Engineer: The target is an HNH endonuclease from Holdemania, possibly one domain of the full protein. The binder is a 63-residue minibinder. These are the two sequences.
Target: MNNMICRKLRSRKGKKYFYCAKQRIEIPLEEAETVCAGCPLREYRQQNPLRKTPSSARAKAVSISPKVKKVVYGRDHGTCIFCGAPGLPEMHVVPRSKGGLGVANNIVCACRECHRRADQTSDRADMIRFAISYLKFYDPDWTEESVIYRKGETPCQSKNLSALKLI
Starting binder: MNLFDFMKMSDEDLARELRAQRRALAAAKGLSDEEKRAYERHMARLAILQIEFVQEENKRRAQ

Modelled complex:
Amino acid sequence: MNNMICRKLRSRKGKKYFYCAKQRIEIPLEEAETVCAGCPLREYRQQNPLRKTPSSARAKAVSISPKVKKVVYGRDHGTCIFCGAPGLPEMHVVPRSKGGLGVANNIVCACRECHRRADQTSDRADMIRFAISYLKFYDPDWTEESVIYRKGETPCQSKNLSALKLI
Amino acid sequence: MNLFDFMKMSDEDLARELRAQRRALAAAKGLSDEEKRAYERHMARLAILQIEFVQEENKRRAQ
């Protein structure tokens, strides 16, 4: 890869363009090098070419790693904890906006519809209270404070989940 | 069926629905016998947790 491509460009699956959030425009793939070379807001990815991590410690801490997704998927047997349909290990119980960590003690499997209901409807309060009860079954010492990002602290790792061999 | 629907069902209807869901999901997944039993144990546990939650919520609301 030539290092003249701005790191602010986003590729989209199946699209033949980059999206630039800074200029709020779509840039054809073949034009990106030229357009970005003339942009006063450009930032080149080659400053750290081997890094594929979030841009901040907080953003990394609230993101769900593949390892955590695998642990949560196994714990929940690929099943939405709310309705029993197939679910994905992508729902934060304490939300990312409140600093909810991407750790197994804060993530549950949910189907798309139940995830939407918990995010966007008046069912949220009941669904979150249940999700907390569910997590407390696996970790009786669970607290909201233990799954919230604190600046300068290392996030809890999935190793703590191995102590919850209750099934 | 989801948690919210369970909160509105009688205990008998809930138990019947949960058994039917477990049976249908296990049969549809193409799982080995061992995997089906593990899945059924999980679904039974989940149902217990959901029922206990509903009972506690009903007590809380009766306050």
Where does the binder sit?

Analyst: Everything here, poses and binding outcomes alike, is computed; none of it is measured. In the starting model, the binder's helix 3 does most of the work. Its Leu46, Leu49 and Phe53 lie against a greasy strip of the target: Ile81, Tyr134, Phe137 and Phe130. Beside them, His42 and Gln50 hydrogen-bond to the backbone of the target's loops, His42 at Asp76 and Gln50 at Ile81 and Phe82. At the far end, Glu57 and Arg61 form salt bridges with target Arg129 and Asp126. The binder's N-terminal loop adds Leu3, which shares a backbone hydrogen bond with target Phe82, and helix 1 adds Phe4. This starting design is the first baseline.

Engineer: Trial 1 puts histidine in place of Met1 and threonine in place of Phe53. What do the old residues do, and what changes?

Analyst: Met1 only grazes target Cys83, while Phe53 packs against target Arg129 and Phe130. The pair is expected to reduce affinity sharply, so the baseline stays. The model no longer places the binder with confidence, so there are no new contacts to read. Threonine is smaller and more polar than phenylalanine and probably covers Phe130 poorly, though the two mutations aren't separated.

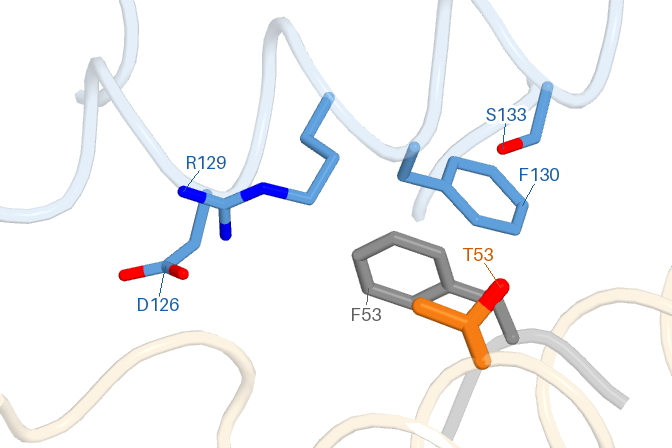
Close-up of threonine in place of Phe53, with the old side chain in gray, the new one in orange and target residues Asp126, Arg129, Phe130 and Ser133 in blue. These views use one predicted model apiece and draw its polar contacts as dashes; some don't hold up in repeat predictions, and the text doesn't count them.

Engineer: Trial 2 places glutamine in place of Arg45 and lysine in place of Arg60, both on helix 3. How does that compare?

Analyst: Arg45 lies on target Phe137 and Ile167; Arg60 sits near target Arg129, positive beside positive. The double mutant is predicted to bind about as tightly as the baseline, which is kept. Gln45 holds on to Phe137 but loses Ile167, Lys60 finds no steady partner, and the pose shifts. Glutamine is probably still long enough to cover Phe137 without a charge.

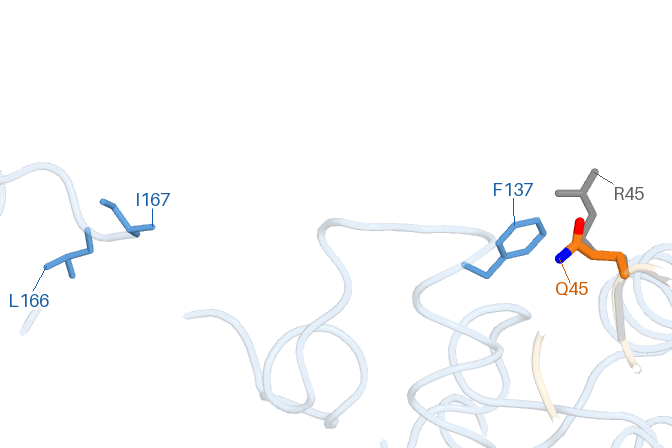
Close-up of glutamine in place of Arg45, near target residues Phe137, Leu166 and Ile167.

Engineer: Trial 3 combines tyrosine in place of Phe6, isoleucine in place of Leu49 and tyrosine in place of Glu57. What is at stake?

Analyst: Phe6 brushes target Phe82, and Leu49 packs on target Tyr134 and Phe137. Glu57 pairs with target Arg129 but sits near Asp126, which is also negative. Computed affinity is essentially unchanged, and the baseline stands. Ile49 keeps both contacts and adds Phe130. Tyr57 gives up the salt bridge but hydrogen-bonds to Asp126, and Tyr6 has no steady contact. Nearby, Phe4 moves from Asp123 to Arg117 and Met7 reaches Asp126, while Asn2 loses its hydrogen bond to Arg117. The gains may simply offset the losses.

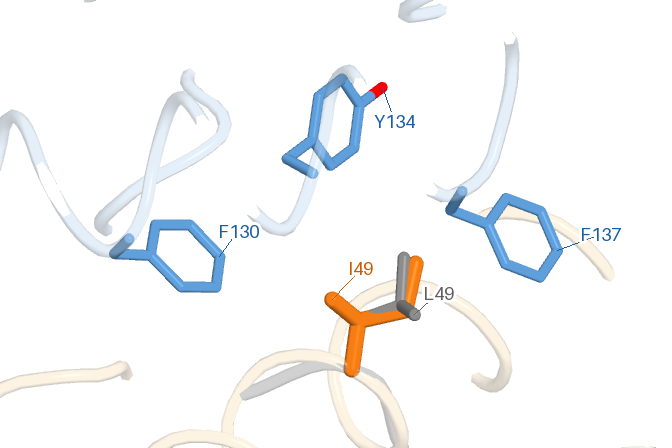
Close-up of isoleucine in place of Leu49, beside target residues Phe130, Tyr134 and Phe137.

Engineer: Trial 4 returns to glutamine in place of Arg45 and lysine in place of Arg60, now with phenylalanine in place of Tyr39. Does the third mutation matter?

Analyst: Tyr39 skims target His77, Thr79 and Gly84; the two arginines have the contacts described in Trial 2. The trio is computed to be neither favorable nor unfavorable, and the baseline remains. Phe39 now packs on His77 and Thr79, Gln45 again keeps only Phe137, Lys60 stays near Arg129, and Leu46 gains Phe130. The contacts don't explain why this extra packing brings no predicted benefit.

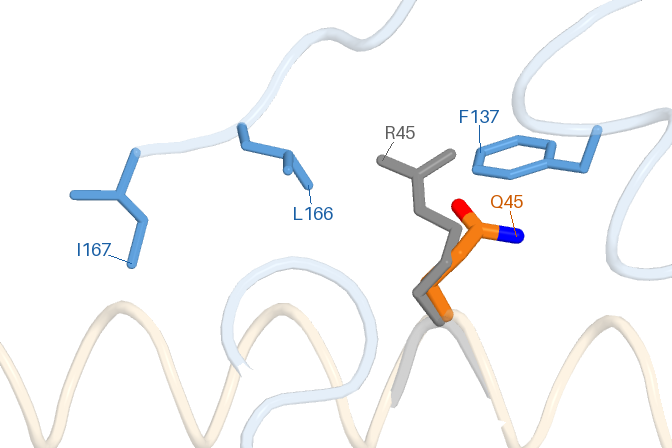
Close-up of glutamine in place of Arg45 in the triple mutant, near target residues Phe137, Leu166 and Ile167.

Engineer: Trial 5 works at the end of helix 3: tryptophan in place of Phe53, tryptophan in place of Arg60 and glutamate in place of Arg61. What happens there?

Analyst: Phe53 covers target Arg129 and Phe130, Arg60 sits near Arg129, and Arg61 forms a salt bridge with target Asp126. Together the mutations are predicted to bind far more weakly, and the baseline is retained. No reliable pose remains. Glu61 would replace an attraction to Asp126 with a repulsion, which may contribute, but the tryptophans can't be cleared.

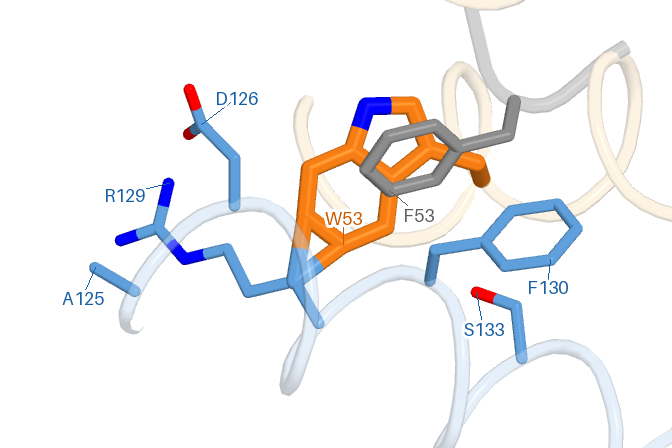
Close-up of tryptophan in place of Phe53, with target residues Ala125, Asp126, Arg129, Phe130 and Ser133.

Engineer: Trial 6 has phenylalanine in place of Leu3, leucine in place of Asp11 and asparagine in place of Gly30. Which of these positions meets the target?

Analyst: Only Leu3, which packs on target Phe82 and Phe130 and shares a backbone hydrogen bond with Phe82. Asp11 and Gly30, on helix 2, have no steady contact. The model sees no real difference in affinity, so the baseline holds. Phe3 reproduces all of Leu3's contacts, the other two still touch nothing, and Phe4 loses Asp123. Both side chains at position 3 are hydrophobic, which likely explains the similar contacts.

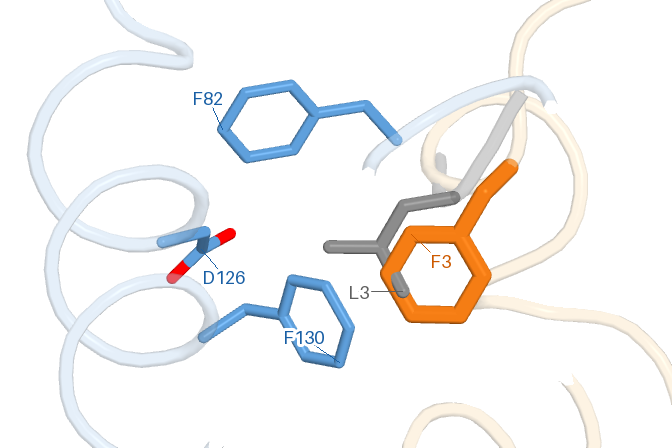
Close-up of phenylalanine in place of Leu3, near target residues Phe82, Asp126 and Phe130.

Engineer: Trial 7 pairs aspartate in place of Phe6 with alanine in place of Leu49. What does the model say?

Analyst: Phe6 brushes target Phe82, and Leu49 fills the space against target Tyr134 and Phe137. The pair is computed to be strongly unfavorable, leaving the baseline in place. The binder has no trustworthy placement. Alanine is probably too small to fill the space that leucine or isoleucine can, but the charge at position 6 may share the blame.

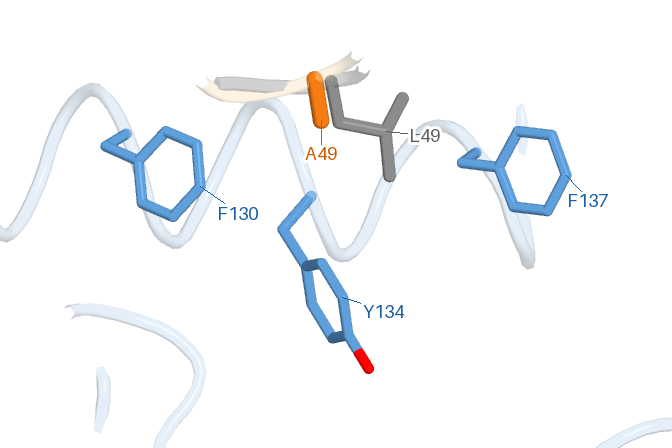
Close-up of alanine in place of Leu49, with target residues Phe130, Tyr134 and Phe137.

Engineer: Trial 8 sets asparagine in place of Tyr39, asparagine in place of His42 and tryptophan in place of Glu57. What do those three contribute beforehand?

Analyst: Tyr39 skims target His77, Thr79 and Gly84. His42 hydrogen-bonds to the backbone of target Asp76 and to His77, and packs on both. Glu57 pairs with target Arg129. A large loss of affinity is predicted, and the baseline stays. The pose is again unreliable. Asparagine is shorter than histidine and may not reach the same partners, although nothing here isolates position 42.

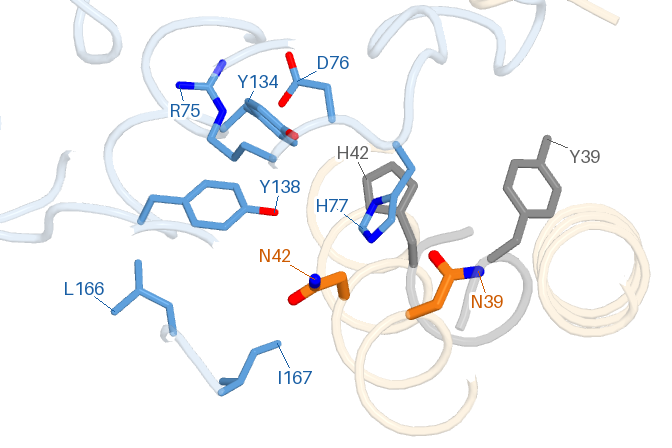
Close-up of asparagine in place of Tyr39 and of His42, around target residues Arg75, Asp76, His77, Tyr134, Tyr138, Leu166 and Ile167.

Engineer: Trial 9 uses phenylalanine in place of Leu25 and isoleucine in place of Glu57. Does the binder gain from two greasier residues?

Analyst: Leu25 just reaches target Gly84, and Glu57 has its salt bridge with target Arg129. The double mutant is expected to reduce affinity, plainly though not drastically, so the baseline is unchanged. Yet contacts are gained: Phe25 packs on Thr79 and Pro86, Phe4 on Arg117, Leu49 on Phe130, and Phe53 on Asp126. Ile57 rests on Asp126. Isoleucine can neither pair with Arg129 nor hydrogen-bond to Asp126 as Tyr57 does, which may be the cost.

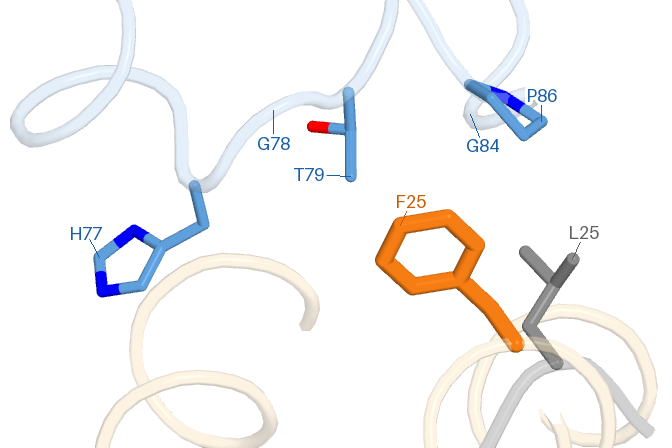
Close-up of phenylalanine in place of Leu25, near target residues His77, Gly78, Thr79, Gly84 and Pro86.

Engineer: Trial 10 brings back phenylalanine in place of Leu3, this time with proline in place of Glu35. What does position 35 touch?

Analyst: Nothing on the target; Glu35 sits near the start of helix 3. Leu3 packs on target Phe82 and Phe130. This pair is predicted to bind far more tightly, and both mutations are carried into a new baseline. Phe3 keeps its backbone hydrogen bond and spreads over Phe82, Phe130, Asp126 and Met127. Phe4 gains Phe82, Cys114 and Arg117 but leaves Asp123, and Asn2 loses its hydrogen bond to Arg117. Pro35 still touches nothing. Phe3 brings no predicted gain in Trial 6, so proline may help by stiffening the binder, but neither mutation is tested alone.

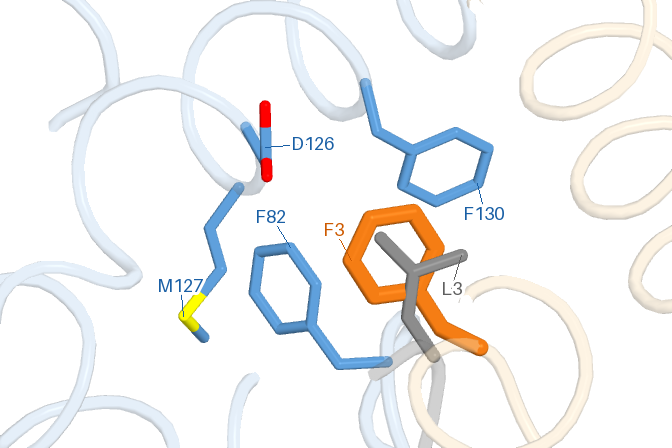
Close-up of phenylalanine in place of Leu3, alongside target residues Phe82, Asp126, Met127 and Phe130.

Engineer: On that baseline, Trial 11 has glutamine in place of Phe4, aspartate in place of Ala38 and leucine in place of Arg61. What is there now?

Analyst: Phe4 packs on target Phe82, Cys114, Arg117 and Met127. Ala38 grazes target His77, and Arg61 pairs with target Asp126. The triple mutant is predicted to bind much more weakly, and the baseline holds. Gln4 hydrogen-bonds to Arg117 and Asp38 to His77, while Met43 gains Gly84. Leu61 touches nothing steadily. The new hydrogen bonds may not repay the lost hydrophobic packing of Phe4, though the missing salt bridge could matter too.

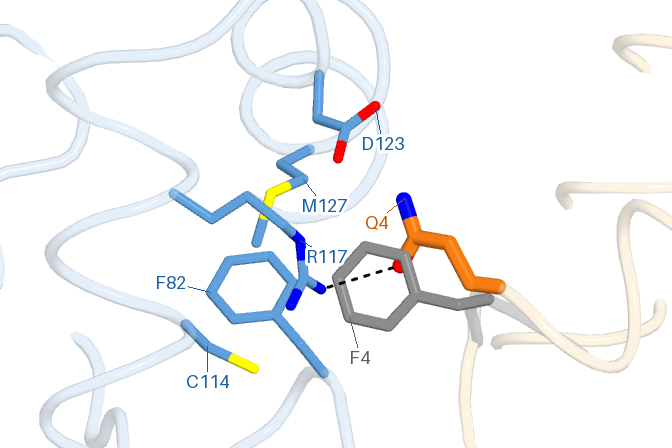
Close-up of glutamine in place of Phe4, with target residues Phe82, Cys114, Arg117, Asp123 and Met127.

Engineer: Trial 12 tries histidine in place of Phe3, tyrosine in place of His42 and tyrosine in place of Gln50. Which contacts are exposed to change?

Analyst: Phe3 has its broad packing and backbone bond to target Phe82. His42 hydrogen-bonds to the backbone of target Asp76 and to His77 and Thr79. Gln50 hydrogen-bonds to the backbone of target Ile81 and Phe82 and packs on Phe130. The set is computed to be highly unfavorable, and the baseline stays. His3 meets only Cys83. Tyr42 still packs on Asp76, His77 and Thr79 and bonds to Tyr134, but loses its earlier hydrogen bonds. Tyr50 keeps only Phe130. The common thread is probably lost polar contact with the target's loops.

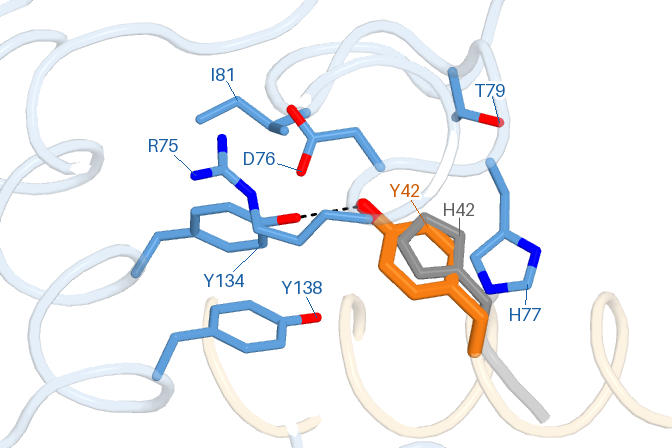
Close-up of tyrosine in place of His42, near target residues Arg75, Asp76, His77, Thr79, Ile81, Tyr134 and Tyr138.

Engineer: Trial 13 restores leucine in place of Phe3 and adds arginine in place of Tyr39 and glutamine in place of Asn58. Is Phe3 essential?

Analyst: Phe3 covers target Phe82, Asp126, Met127 and Phe130, Tyr39 packs on target Thr79, and Asn58 touches nothing. Predicted affinity barely moves, so the baseline is kept. Leu3 retains the backbone bond, Phe82 and Phe130 but not Asp126 or Met127. Arg39 hydrogen-bonds to Thr79 and to the backbone of His77, while His42 drops its bond to Thr79. Arg39 may compensate for the smaller Leu3, so Phe3 isn't shown to be essential or dispensable.

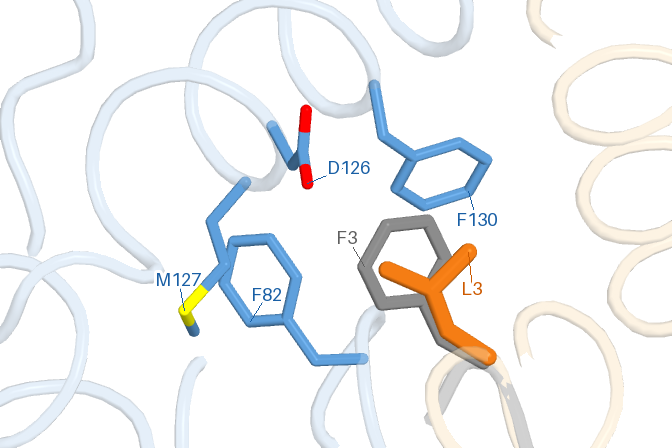
Close-up of leucine in place of Phe3, with target residues Phe82, Asp126, Met127 and Phe130.

Engineer: Trial 14 also has leucine in place of Phe3, now with leucine in place of Asp11 and phenylalanine in place of Tyr39. Same story?

Analyst: The old contacts at 3 and 39 are as in Trial 13, and Asp11 has none. Here the combination is expected to reduce affinity greatly, and the baseline remains. Leu3 loses its steady contacts altogether, and Phe4 lets go of Cys114 and Arg117. Phe39 packs on His77 and Thr79, and Asp5 forms a salt bridge with Arg117. Each of the three mutations also appears in a neutral trial, so the contacts show what is lost but not which mutation causes it.

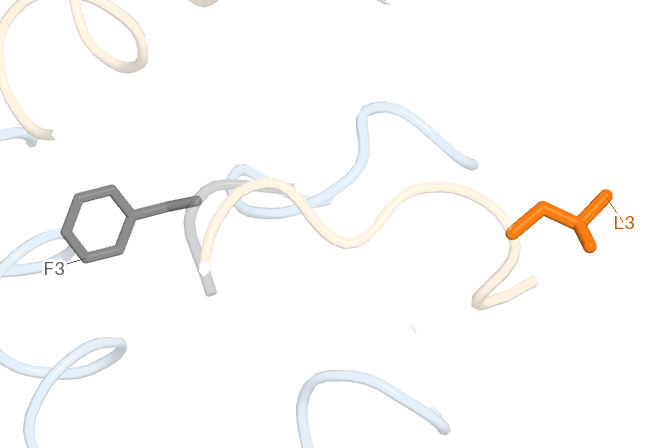
Close-up of leucine in place of Phe3, with the old binder laid onto the new pose and no target residue close enough to be drawn.

Engineer: Trial 15 moves to helix 2, with glutamate in place of Asp13 and glutamine in place of Glu17. Do these reach the target?

Analyst: Neither old residue does. The pair is predicted to bind about equally well, and the baseline carries on. The new side chains don't reach the target either, which probably explains the quiet result.

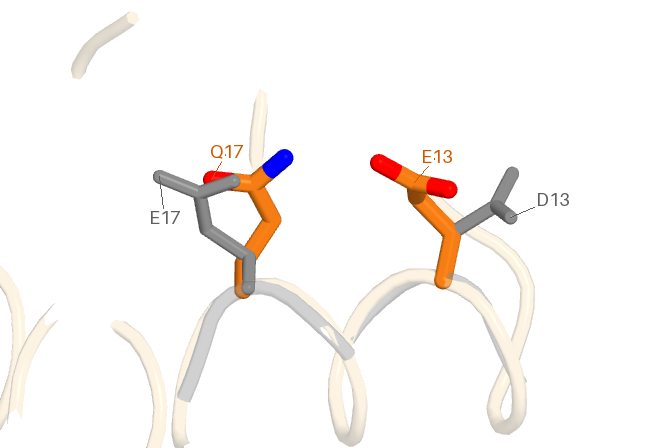
Close-up of glutamate in place of Asp13 and glutamine in place of Glu17, with no target residue close enough to be drawn.

Engineer: Trial 16 puts lysine in place of both Arg45 and Arg61. Is a positive charge enough?

Analyst: Arg45 packs on target Phe137; Arg61 pairs with target Asp126 and sits near Arg129. The change is computed to be neutral, with the baseline retained. Lys45 still covers Phe137, whereas Lys61 merely grazes Asp126. Keeping the positive charge near Asp126 may be enough, even without a close salt bridge.

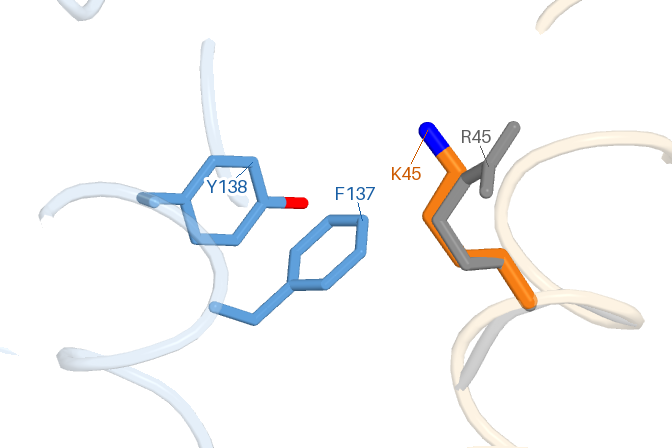
Close-up of lysine in place of Arg45, near target residues Phe137 and Tyr138.

Engineer: Trial 17 keeps lysine in place of Arg45 but pairs it with lysine in place of Arg60. Any difference?

Analyst: Arg45 packs on target Phe137, and Arg60 sits near target Arg129, like charges together. No meaningful shift in affinity is expected, and the baseline stays. Lys45 keeps Phe137 and Lys60 has no steady contact. Arg60 has no favorable partner to lose, which likely makes it easy to replace.

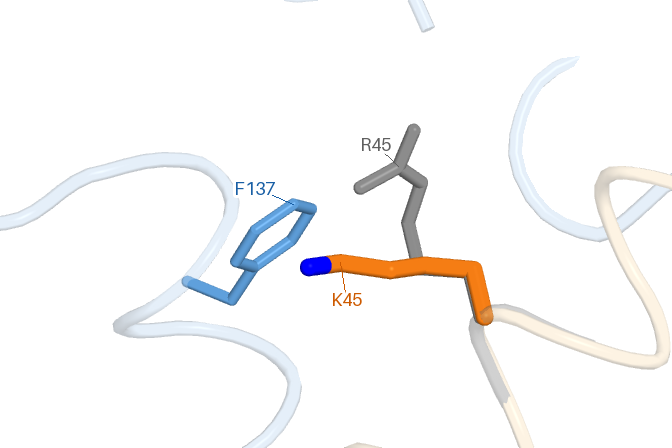
Close-up of lysine in place of Arg45, beside target residue Phe137.

Engineer: Trial 18 combines histidine in place of Tyr39, methionine in place of Arg41 and glutamine in place of Arg45. What do they replace?

Analyst: Tyr39 packs on target Thr79, Arg41 touches nothing, and Arg45 packs on target Phe137. The trio is predicted to bind more tightly, a plain gain, and all three mutations join Phe3 and Pro35 in the new baseline. Met41 now packs on Ile167, Gln45 keeps Phe137, and Met43 gains Gly84. His39 loses contact. Hydrophobic Met41 against Ile167 is a plausible source of the gain, but it isn't isolated.

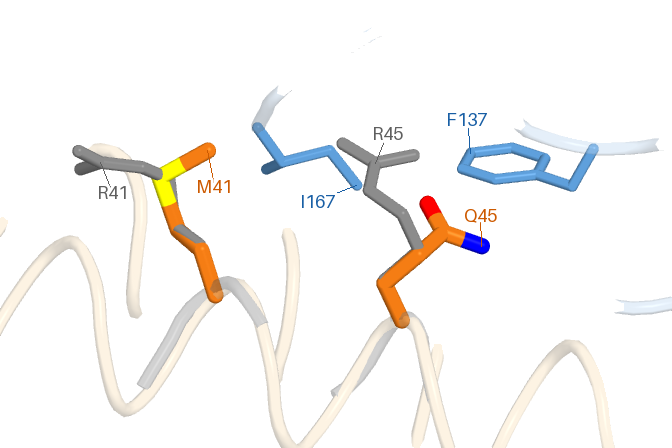
Close-up of methionine in place of Arg41 and glutamine in place of Arg45, near target residues Phe137 and Ile167.

Engineer: Trial 19 places valine in place of Met7 and leucine in place of Ala38. What does each touch?

Analyst: Met7 packs on target Asp126, and Ala38 grazes target His77. The pair is computed to be neither better nor worse, so the baseline is unchanged. Val7 loses Asp126, probably because it is shorter, and Leu38 still only grazes His77.

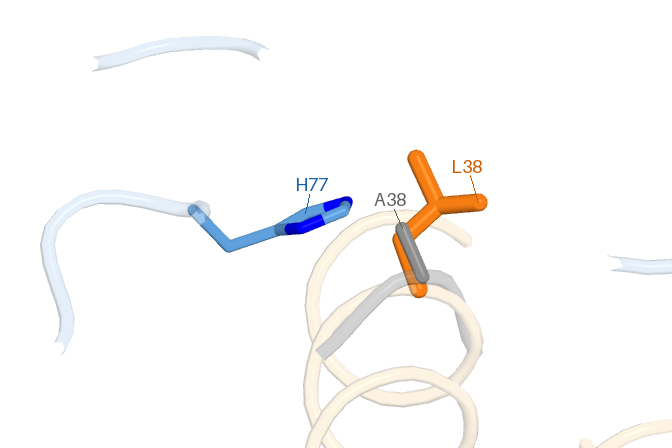
Close-up of leucine in place of Ala38, near target residue His77.

Engineer: Which design stands as the best overall?

Analyst: The baseline set in Trial 18, with Phe3, Pro35, His39, Met41 and Gln45. It is predicted to bind far more tightly than the starting design, with a confidently modelled interface.
Final binder: MNFFDFMKMSDEDLARELRAQRRALAAAKGLSDEPKRAHEMHMAQLAILQIEFVQEENKRRAQ

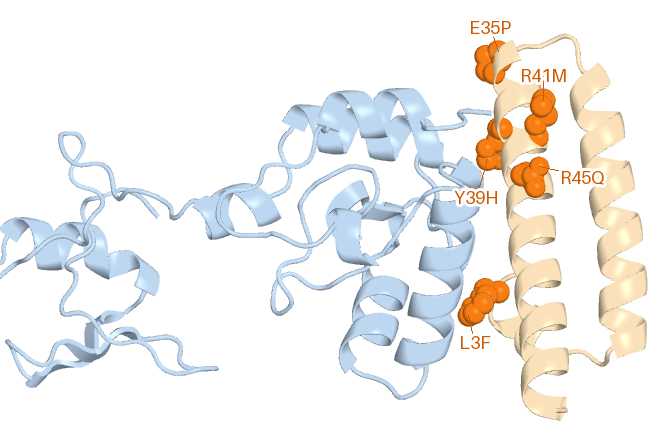
The whole final complex, with the target in pale blue, the binder in pale orange and the side chains that differ from the start as orange spheres.

Engineer: What does this target want from a binder?

Analyst: The predictions favor a hydrophobic face on helix 3. Position 49 wants a branched, greasy side chain against target Tyr134 and Phe137: leucine and isoleucine both serve, while alanine appears only in a failing pair. Phe53 covers Phe130 and Arg129, and both trials that replace it fare badly, always with companions. Leu46, never mutated, packs on Ile81 and Tyr134.

Around that face, the target's loops favor polar partners. His42 and Gln50 hydrogen-bond to loop backbone, and every combination that alters them is predicted to be much weaker. At the N-terminus, Phe4 looks best left aromatic. Position 3 suits phenylalanine, with leucine sometimes tolerated and histidine seen only in a poor combination.

Charge needs matching at the far end. Glu57 faces Arg129; tyrosine is tolerated there, while isoleucine and tryptophan appear in weaker designs. Position 61 accepts lysine for arginine, but glutamate and leucine occur only in poor combinations, so a positive charge near Asp126 seems the safer choice.

Position 45 is forgiving: arginine, lysine and glutamine all cover Phe137. Position 60 accepts lysine, and position 41 may benefit from methionine against Ile167. Pro35 belongs to the largest predicted gain without touching the target, so the binder's own shape may matter as well. What to avoid is shrinking the greasy core, trading loop hydrogen bonds for bulk, or placing a negative charge beside Asp126.